# Substitutions in a helical minibinder against dihydropteroate synthase

The starting design was a 65-residue minibinder whose two helices lay across a largely helical surface of dihydropteroate synthase from Streptomyces.

Target sequence: MISLTDLVDLARRFESDLSLPVDLLRVGNRKIDVDATPAIMGCVNLSQDSKYRESIATSTGSAIRKGCILAAQGADIVDIGAESSNPRTVQVTAREQISALVPVVKELAEQGISVSIETYEPAVARSCLEAGALLLNYSGGLASDGDIFRIVADHQATIILCHVEGENSRDVSAKGVDEDPIPEMLEYFNRRVEHARSMGVDRIVIDPGIGFSHEGSVSANVRIHYQARTLLNTFRLRRIGLPICHALPHAFSLFEDEFRSAEGFFTVLAHLGGTGIYRTHEVPRIRAILAALQALDPQTLRSGQDRVDRPVNSF

Starting design: SGMSDEDKEILKFILQASLLALQAGLEYYNEKPPDGDESGEVAEIKRELRDFISEAQRMLARLDS

Predicted complex (target, then binder):
């Protein structure tokens, strides 16, 4: 079970990782020090299959409006997907995804909003980057890496590399609470980052993939323990030297009718674990929580700097 | 729902850690001068924090009943 004593022991055991630097988050012409100012990624979902219904957009116009609202609320990046990552949902063809995404991407980019596209389809990635997207939120397995990395390099885009556990990403050992997830993730990211760099990709973010891990395939207890453990241990991934993103969990089985509050609570764990980029459906809430947590950071207290006193119009 | 004792302990820890940190953060913002908030951002942060703290307190009360 997670306790204050466990947190102290974790920090002591891996003390040398706590202060390791990570690269700036580079998005278009922007450079963000995510240790000083955590980045917020707001979500727009064009798929009807999401349980998070408030993120669903049913038309091009409503998707553009949601993206603009998220940016005005303080999102540094607007992340858009047209297909659910859940394999139990209806697949959306690359042509259908392009038709839905490109008009939205083009309009948001013209307004100066930094747009991320969630896809693993090379044709979708190419069309959206051509339309003005600046980031690719890449949740695909290794088979697409060659095509995806070439496309990203050609556009000088930022890629978010998502950890996909082996061939069976739906099953973590029943011993998941006792298993340390970080050594495998370090090996995984070292290999994929080296591959991406070898193909000319130089703007890389890593994502441990906890938002989609084990969805519907393991007990809620095992999944929640894995997510919480990985959030708290995130700082150990600083050894890669790259900014770290998390899609904040909802833990529907734990929070039930309060599931909209879940992201806020997991933000506290993510912040304690040193997360730099927060993918959220609740931008105003997460912004406020991060501002509060930053105000209590010893570095912030010594400097007098907090999130609210910084300019919010950085794109 | 049939929440296990282990799940209740995780949720309770998350709620308690959140309350401790965010109540202290809200107090920090409560001490800021109100006439220095030209954009309304401090007021928005305080509102979101108060709402979130209330949510955490309600959920803790449900776990203890």
């Amino acid at each position: 079970m997670i306790s204050l004593t466990d947190l102290v022991d974790l920090a002591r055991r891996f003390e040398s990782d706590l202060s390791l630097p990570v690269d700036l988050l580079r998005v278009g012409n922007r450079k963000i020090d995510v240790d000083a100012t955590p980045a917020i990624m707001g979500c727009v979902n064009l798929s009807q299959d999401s349980k998070y219904r408030e993120s669903i957009a049913t038309s091009t116009g409503s998707a553009i409006r949601k993206g603009c609202i998220l940016a005005a609320q303080g999102a540094d990046i607007v992340d858009i997907g047209a297909e659910s990552s859940n394999p139990r949902t209806v697949q959306v063809t690359a042509r259908e995804q392009i038709s839905a995404l490109v008009p939205v991407v083009k309009e948001l980019a013209e307004q100066g909003i930094s747009v991320s596209i969630e896809t693993y389809e090379p044709a979708v990635a190419r069309s959206c980057l051509e339309a003005g997207a600046l980031l690719l939120n890449y949740s695909g397995g290794l088979a697409s890496d060659g095509d995806i990395f070439r496309i990203v390099a050609d556009h000088q885009a930022t890629i978010i590399l998502c950890h996909v556990e082996g061939e069976n990403s739906r099953d973590v050992s029943a011993k998941g609470v006792d298993e340390d997830p970080i050594p495998e993730m370090l090996e995984y990211f070292n290999r994929r980052v080296e591959h991406a760099r070898s193909m000319g990709v130089d703007r890389i973010v890593i994502d441990p993939g906890i938002g989609f891990s084990h969805e519907g395939s393991v007990s809620a207890n095992v999944r929640i323990h894995y997510q919480a453990r990985t959030l708290l241990n995130t700082f150990r991934l600083r050894r890669i030297g790259l900014p770290i993103c998390h899609a904040l969990p909802h833990a529907f089985s734990l929070f039930e009718d309060e599931f909209r509050s879940a992201e806020g609570f997991f933000t506290v764990l993510a912040h304690l674990g040193g997360t730099g980029i927060y993918r959220t459906h609740e931008v105003p809430r997460i912004r406020a929580i991060l501002a509060a947590l930053q105000a209590l950071d010893p570095q912030t207290l010594r400097s007098g700097q907090d999130r609210v006193d910084r300019p919010v119009n950085s794109f | 729902s049939g929440m296990s004792d282990e799940d209740k302990e995780i949720l309770k820890f998350i709620l308690q850690a959140s309350l401790l940190a965010l109540q202290a953060g809200l107090e920090y913002y409560n001490e800021k001068p109100p006439d220095g908030d030209e954009s309304g951002e401090v007021a928005e942060i305080k509102r979101e924090l108060r709402d979130f703290i209330s949510e955490a307190q309600r959920m803790l009360a449900r776990l203890d009943s």

Every structure and binding effect described here was predicted by computation rather than measured.

Target F265 sat at the centre of the interface, surrounded by binder I14, L15 and S18 from helix 1 and F52, A56 and M59 from helix 2. Helix 1 also reached the target's N-terminus, while on helix 2, binder E48 and E55 formed salt bridges with target R285. Each round began from the best design so far and was compared with it.

## K32N

K32N, in the loop between the binder's helices, left the ranking essentially unchanged. Lysine had formed a salt bridge with target D306, whereas asparagine found no lasting partner, and binder E9 also lost contact with target M1. The bridge apparently contributed little, as is common for ion pairs exposed to water. The starting design was retained.

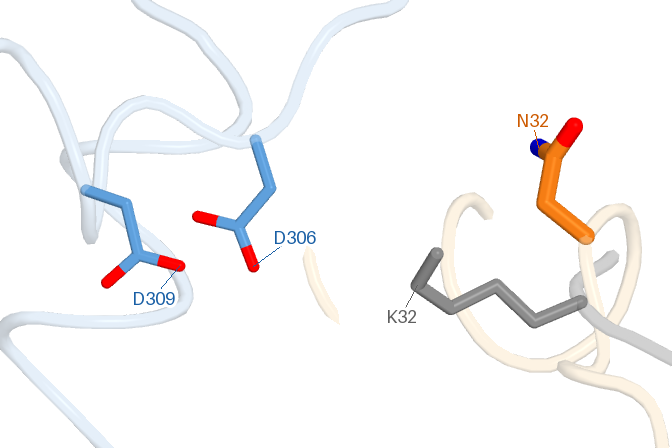
K32N beside target D306 and D309, with the old side chain in gray, the new one in orange and target residues in blue. Each close-up shows one of several predicted models, with close polar atoms joined by dashes; the text goes by what most predictions agree on, which may be fewer bonds.

## M3L and E6K

With M3L and E6K, the design scored about level with the start. In the binder's N-terminal loop, leucine rested against target L254 as methionine had. On helix 1, lysine gave up the glutamate's hydrogen bond to target N221 and its packing against target H225, only grazing N221. Those interactions seemed dispensable in this pairing, but neither substitution was kept.

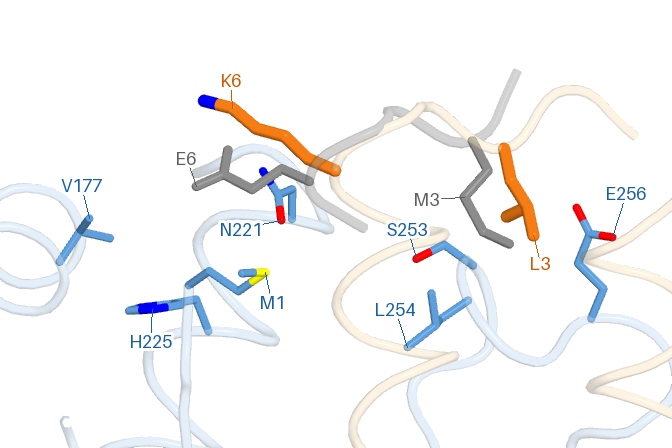
M3L and E6K with target residues including N221, H225 and L254.

## F52W

F52W, on helix 2, brought a large predicted loss. Phenylalanine had fitted among target G264, F265, R285 and I289, and with tryptophan the binder could no longer be placed reliably. The larger indole ring may have exceeded the space available, although there was no dependable structure to confirm this.

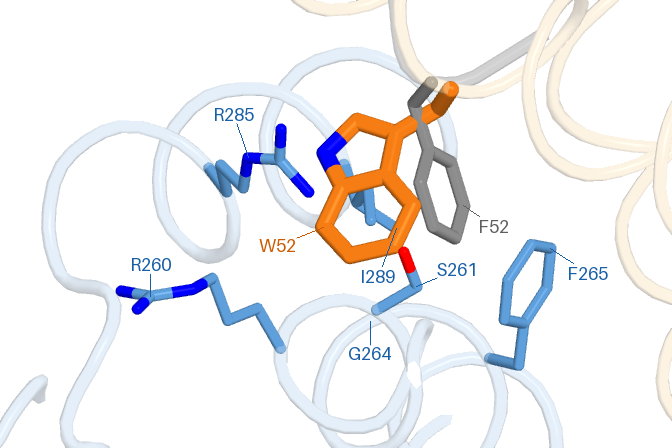
F52W among target G264, F265, R285 and I289.

## E6R and F13Y

Together, the helix 1 substitutions E6R and F13Y ranked lower than the start. Arginine lost the hydrogen bond to target N221 and only brushed target M1 and H225. Tyrosine preserved the phenylalanine's packing against target I2 and S3. Elsewhere, binder E9 parted from target M1, and binder L22 from target L293. Either the charge reversal or the added hydroxyl could have been responsible.

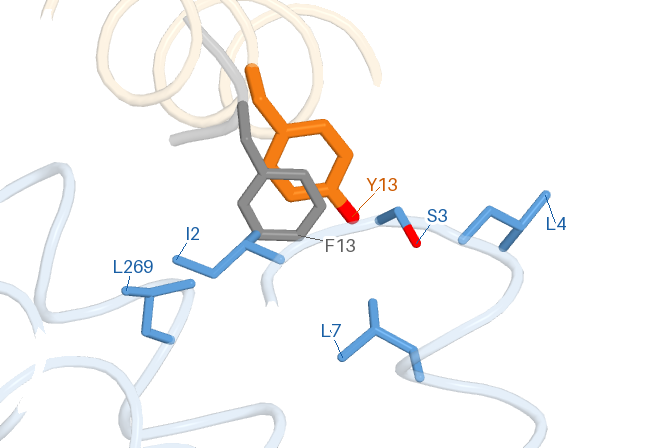
F13Y beside target I2, S3 and L7.

## L22P

Introducing L22P into helix 1 was predicted to impair binding. Leucine had lain against target I289 and L293, whereas proline made only marginal contact with target A292. Binder D7 gained a hydrogen bond to target N221, and binder S18 gained one to the backbone of target F265, along with packing against target V268. These were probably outweighed by the lost hydrophobic contact and proline's tendency to disrupt helices.

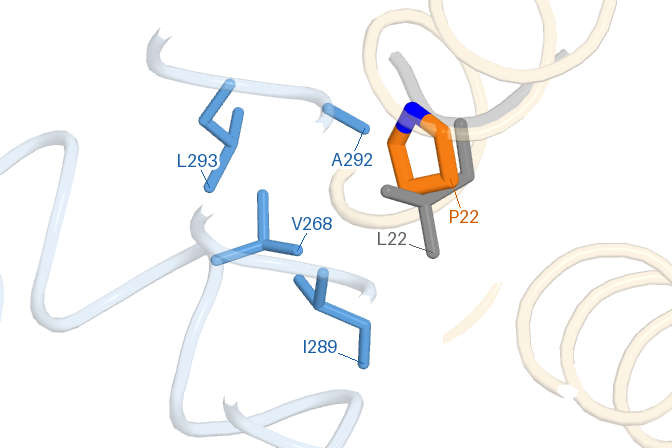
L22P near target I289, A292 and L293.

## E6W

The E6W variant scored below the starting design. Tryptophan, early in helix 1, still met target H225 and also reached target V177, but the hydrogen bond to target N221 disappeared. Since the design carrying E6K had lost that bond without penalty, the bulky ring was perhaps itself a poor match for this site.

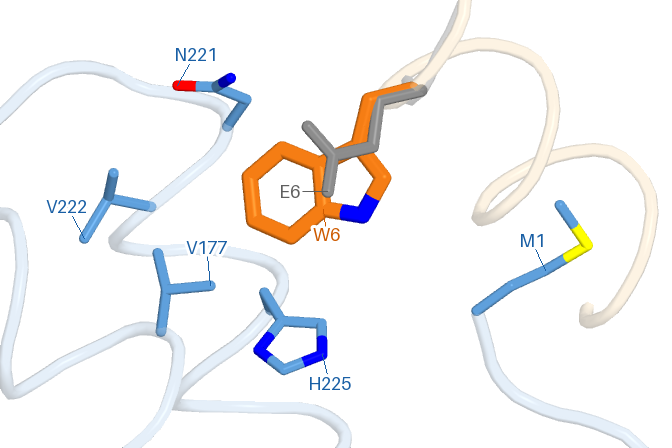
E6W with target V177, N221 and H225.

## S18Y

S18Y, on helix 1, ranked far worse than the start. The small serine had sat against target F265. Tyrosine leaned on target V268 instead, and binder E6 lost its hydrogen bond to target N221. A plausible reading is that the helix ran too close to the target here to accept a large ring without shifting.

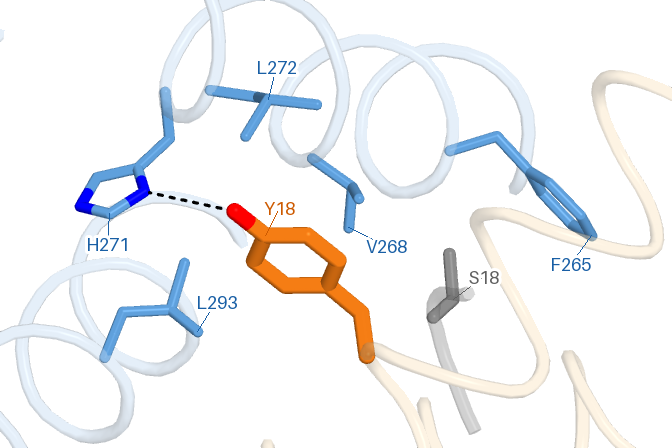
S18Y near target F265 and V268.

## L15G and E55G

A predicted loss followed from L15G and E55G, one in each helix. Glycine at binder position 15 retained only a trace of leucine's contact with target F265. At position 55, it removed a hydrogen bond to target S261 and a salt bridge with target R285. Binder S18 also came away from target F265, and binder E6 lost its bond to target N221. The cost could not be apportioned, and both glycines may also have loosened their helices.

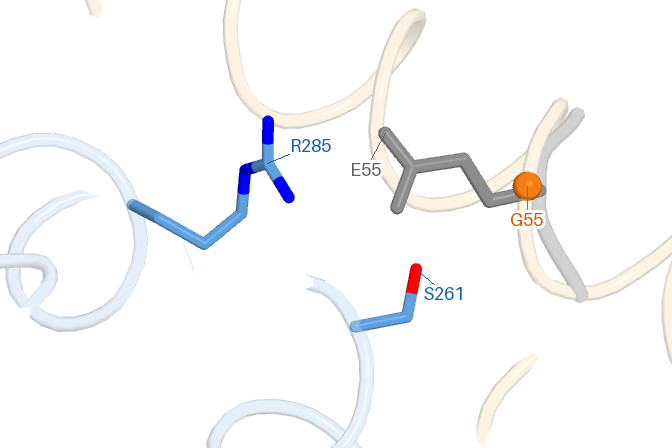
E55G beside target S261 and R285.

## S18I and F52M

The design combining S18I and F52M scored far below the start. Both original residues had touched target F265, one from each helix, and the variant gave no trustworthy binding arrangement. Branched isoleucine might have crowded the serine's site, or flexible methionine might have replaced the ring poorly, but the round could not separate these possibilities.

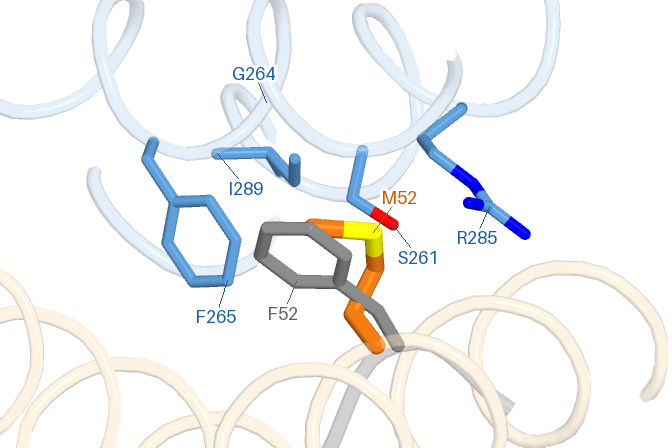
F52M among target G264, F265, R285 and I289.

## I14S

I14S was predicted to impair binding. From helix 1, isoleucine had covered a hydrophobic patch of target F265, F266 and L269, whereas serine scarcely reached F265. Binder E6, E9 and M59 also lost interactions with target N221, M1 and F265, respectively. A short polar side chain probably left this patch underfilled.

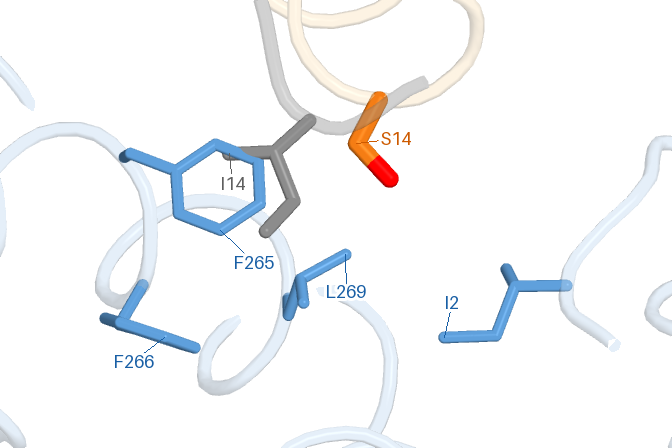
I14S facing target F265, F266 and L269.

## S1V and L11W

Pairing S1V with L11W made no appreciable difference to the ranking. At the binder's N-terminus, serine had only skimmed target E256, and valine made no persistent contact. On helix 1, tryptophan kept leucine's contacts with target L254 and F255 and extended to target I224, F265 and F266, while binder S18 lost its packing against F265. Broader contact thus brought no net benefit, and the starting design remained the best so far.

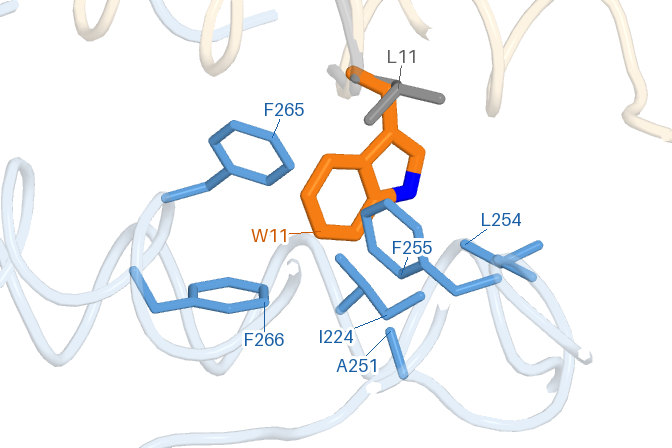
L11W with target I224, L254, F255, F265 and F266.

## E44F and F52L

E44F and F52L, both on helix 2, produced a large predicted gain. Glutamate at binder position 44 had hardly met target P284, whereas phenylalanine lay against both P284 and A288. Leucine at position 52 kept the contacts with target G264, F265 and I289 and exchanged target R285 for S261.

Helix 1 adjusted as well. Binder D7 reached target L254, binder F13 reached target L232, and binder S18 hydrogen-bonded to the backbone of target F265. Binder E6, L22 and Y29 lost interactions with target N221, L293 and A291, respectively. The new ring may have covered a nonpolar patch while the smaller leucine let the helices settle, but neither was tested alone. Both substitutions were carried forward.

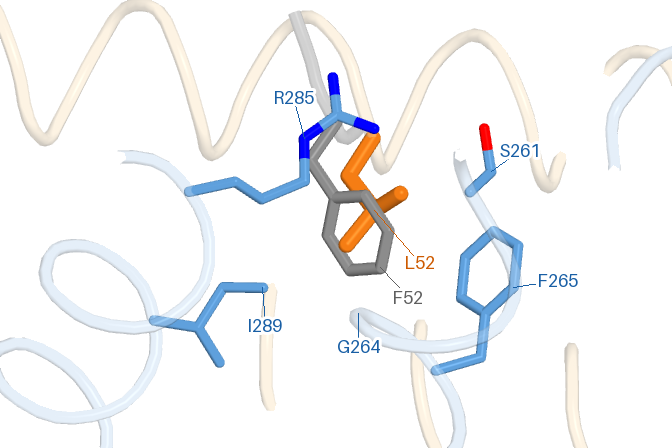
F52L among target S261, G264, F265 and I289.

## F44A and R62K

Adding F44A and R62K gave a variant that ranked worse than the new best design so far. Alanine lost the ring's packing against target P284 and A288, and lysine, near the end of helix 2, lost arginine's salt bridge with target E258. Other helix 2 contacts formed, including salt bridges from binder E55 and R58 to target R285 and E258, while helix 1 lost contacts with target L232, L254 and V268. The result was consistent with a useful role for binder F44, although R62K could also have explained it.

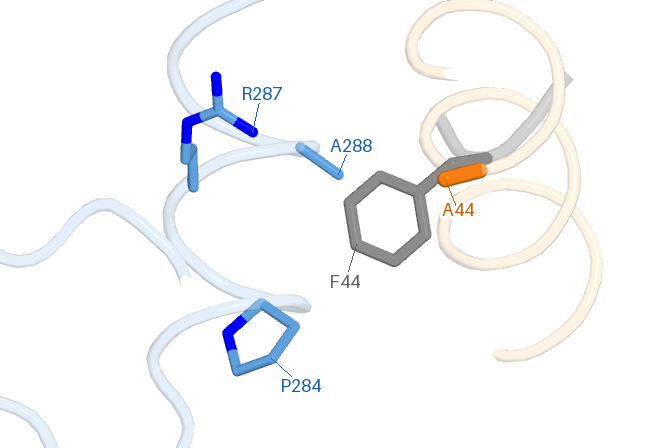
F44A beside target P284, R287 and A288.

## E6I and L49F

E6I with L49F was predicted to impair binding severely. Binder E6 had by then only grazed target N221, while L49, on helix 2, had rested against target A292. The variant's position on the target could not be modelled with confidence. Crowding by phenylalanine opposite the small alanine was a plausible cause, but an effect of E6I could not be excluded.

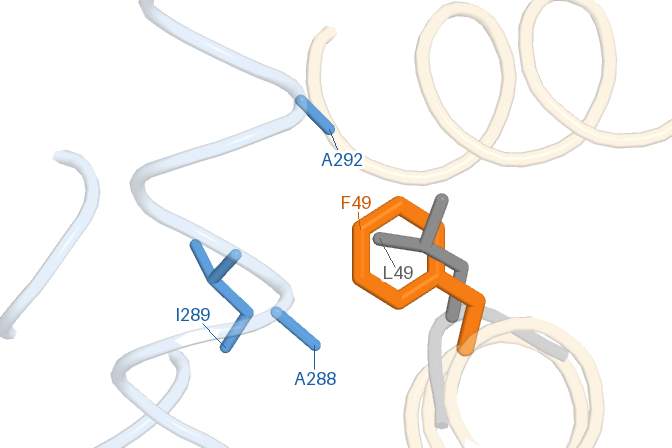
L49F near target A288, I289 and A292.

## L11K

L11K, on helix 1, scored above the best design so far. Lysine preserved leucine's packing against target L254 and F255 and added a hydrogen bond to the L254 backbone. Its aliphatic stem could apparently serve as a hydrophobic surface while its amine reached a carbonyl oxygen. Elsewhere, binder I10 met target L254, binder Y28 met target L296, and binder E55 left the like-charged target E258 for a salt bridge with target R285. L11K was carried forward.

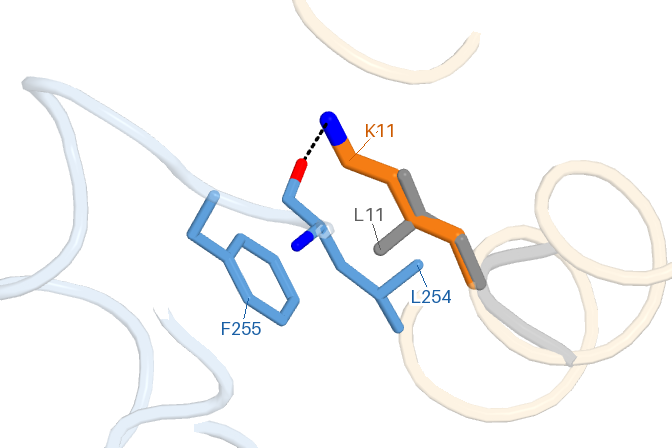
L11K against target L254 and F255.

## F13L and L22I

The helix 1 pair F13L and L22I ranked lower than the best design so far. Phenylalanine had nestled among target I2, S3, L7 and L232, whereas leucine met only target M1. Isoleucine at binder position 22 kept target V268 but lost I289. Binder E9 and I10 also parted from target M1 and L254, respectively. Both substitutions preserved hydrophobicity, suggesting that reach or shape mattered at one or both sites. Neither was kept.

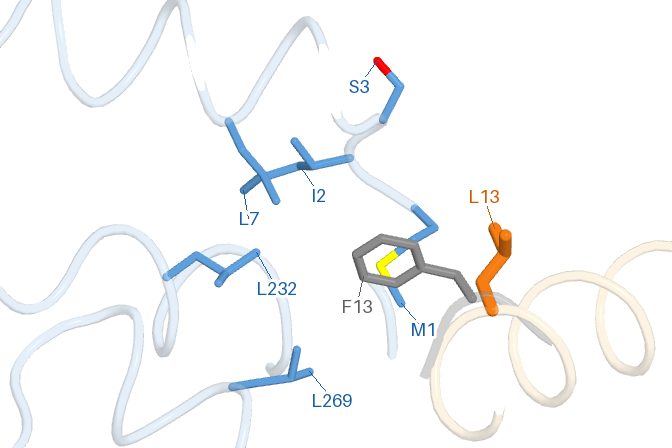
F13L with target M1, I2, S3, L7 and L232.

## The design carrying L11K, E44F and F52L

The best design overall carried L11K, E44F and F52L. It ranked far higher than the start, and its interface was predicted with confidence.

Final design: SGMSDEDKEIKKFILQASLLALQAGLEYYNEKPPDGDESGEVAFIKRELRDLISEAQRMLARLDS

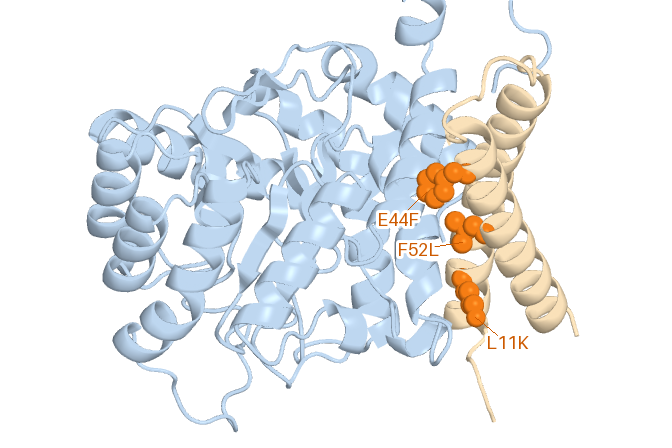
The whole final complex, with the target in pale blue, the binder in pale orange and the side chains that differ from the start as orange spheres.

The predictions favored a binder that enclosed target F265 with the nonpolar side chains of I14, L15, L52, A56 and M59, alongside a small serine at position 18 able to bond to the target backbone. Around this core, they favored aromatic rings at binder position 13, against the target's N-terminal region, and position 44, over target P284 and A288, with leucines at 22 and 49. The evidence for F13, F44, L49 and L52 came only from paired substitutions.

Among the charged positions, the clearest predicted preference was for lysine at binder position 11, combining packing with a hydrogen bond to target L254. The favored design also matched charges, with binder E41 facing target R287, binder E48 and E55 facing target R285, and binder R62 facing target E258.

The predictions disfavored tryptophan at binder positions 6 and 52, tyrosine at 18, serine at 14, proline at 22 and paired glycines at 15 and 55. Overall, they favored intact helices and a close-fitting hydrophobic centre without added bulk, bordered by complementary polar groups.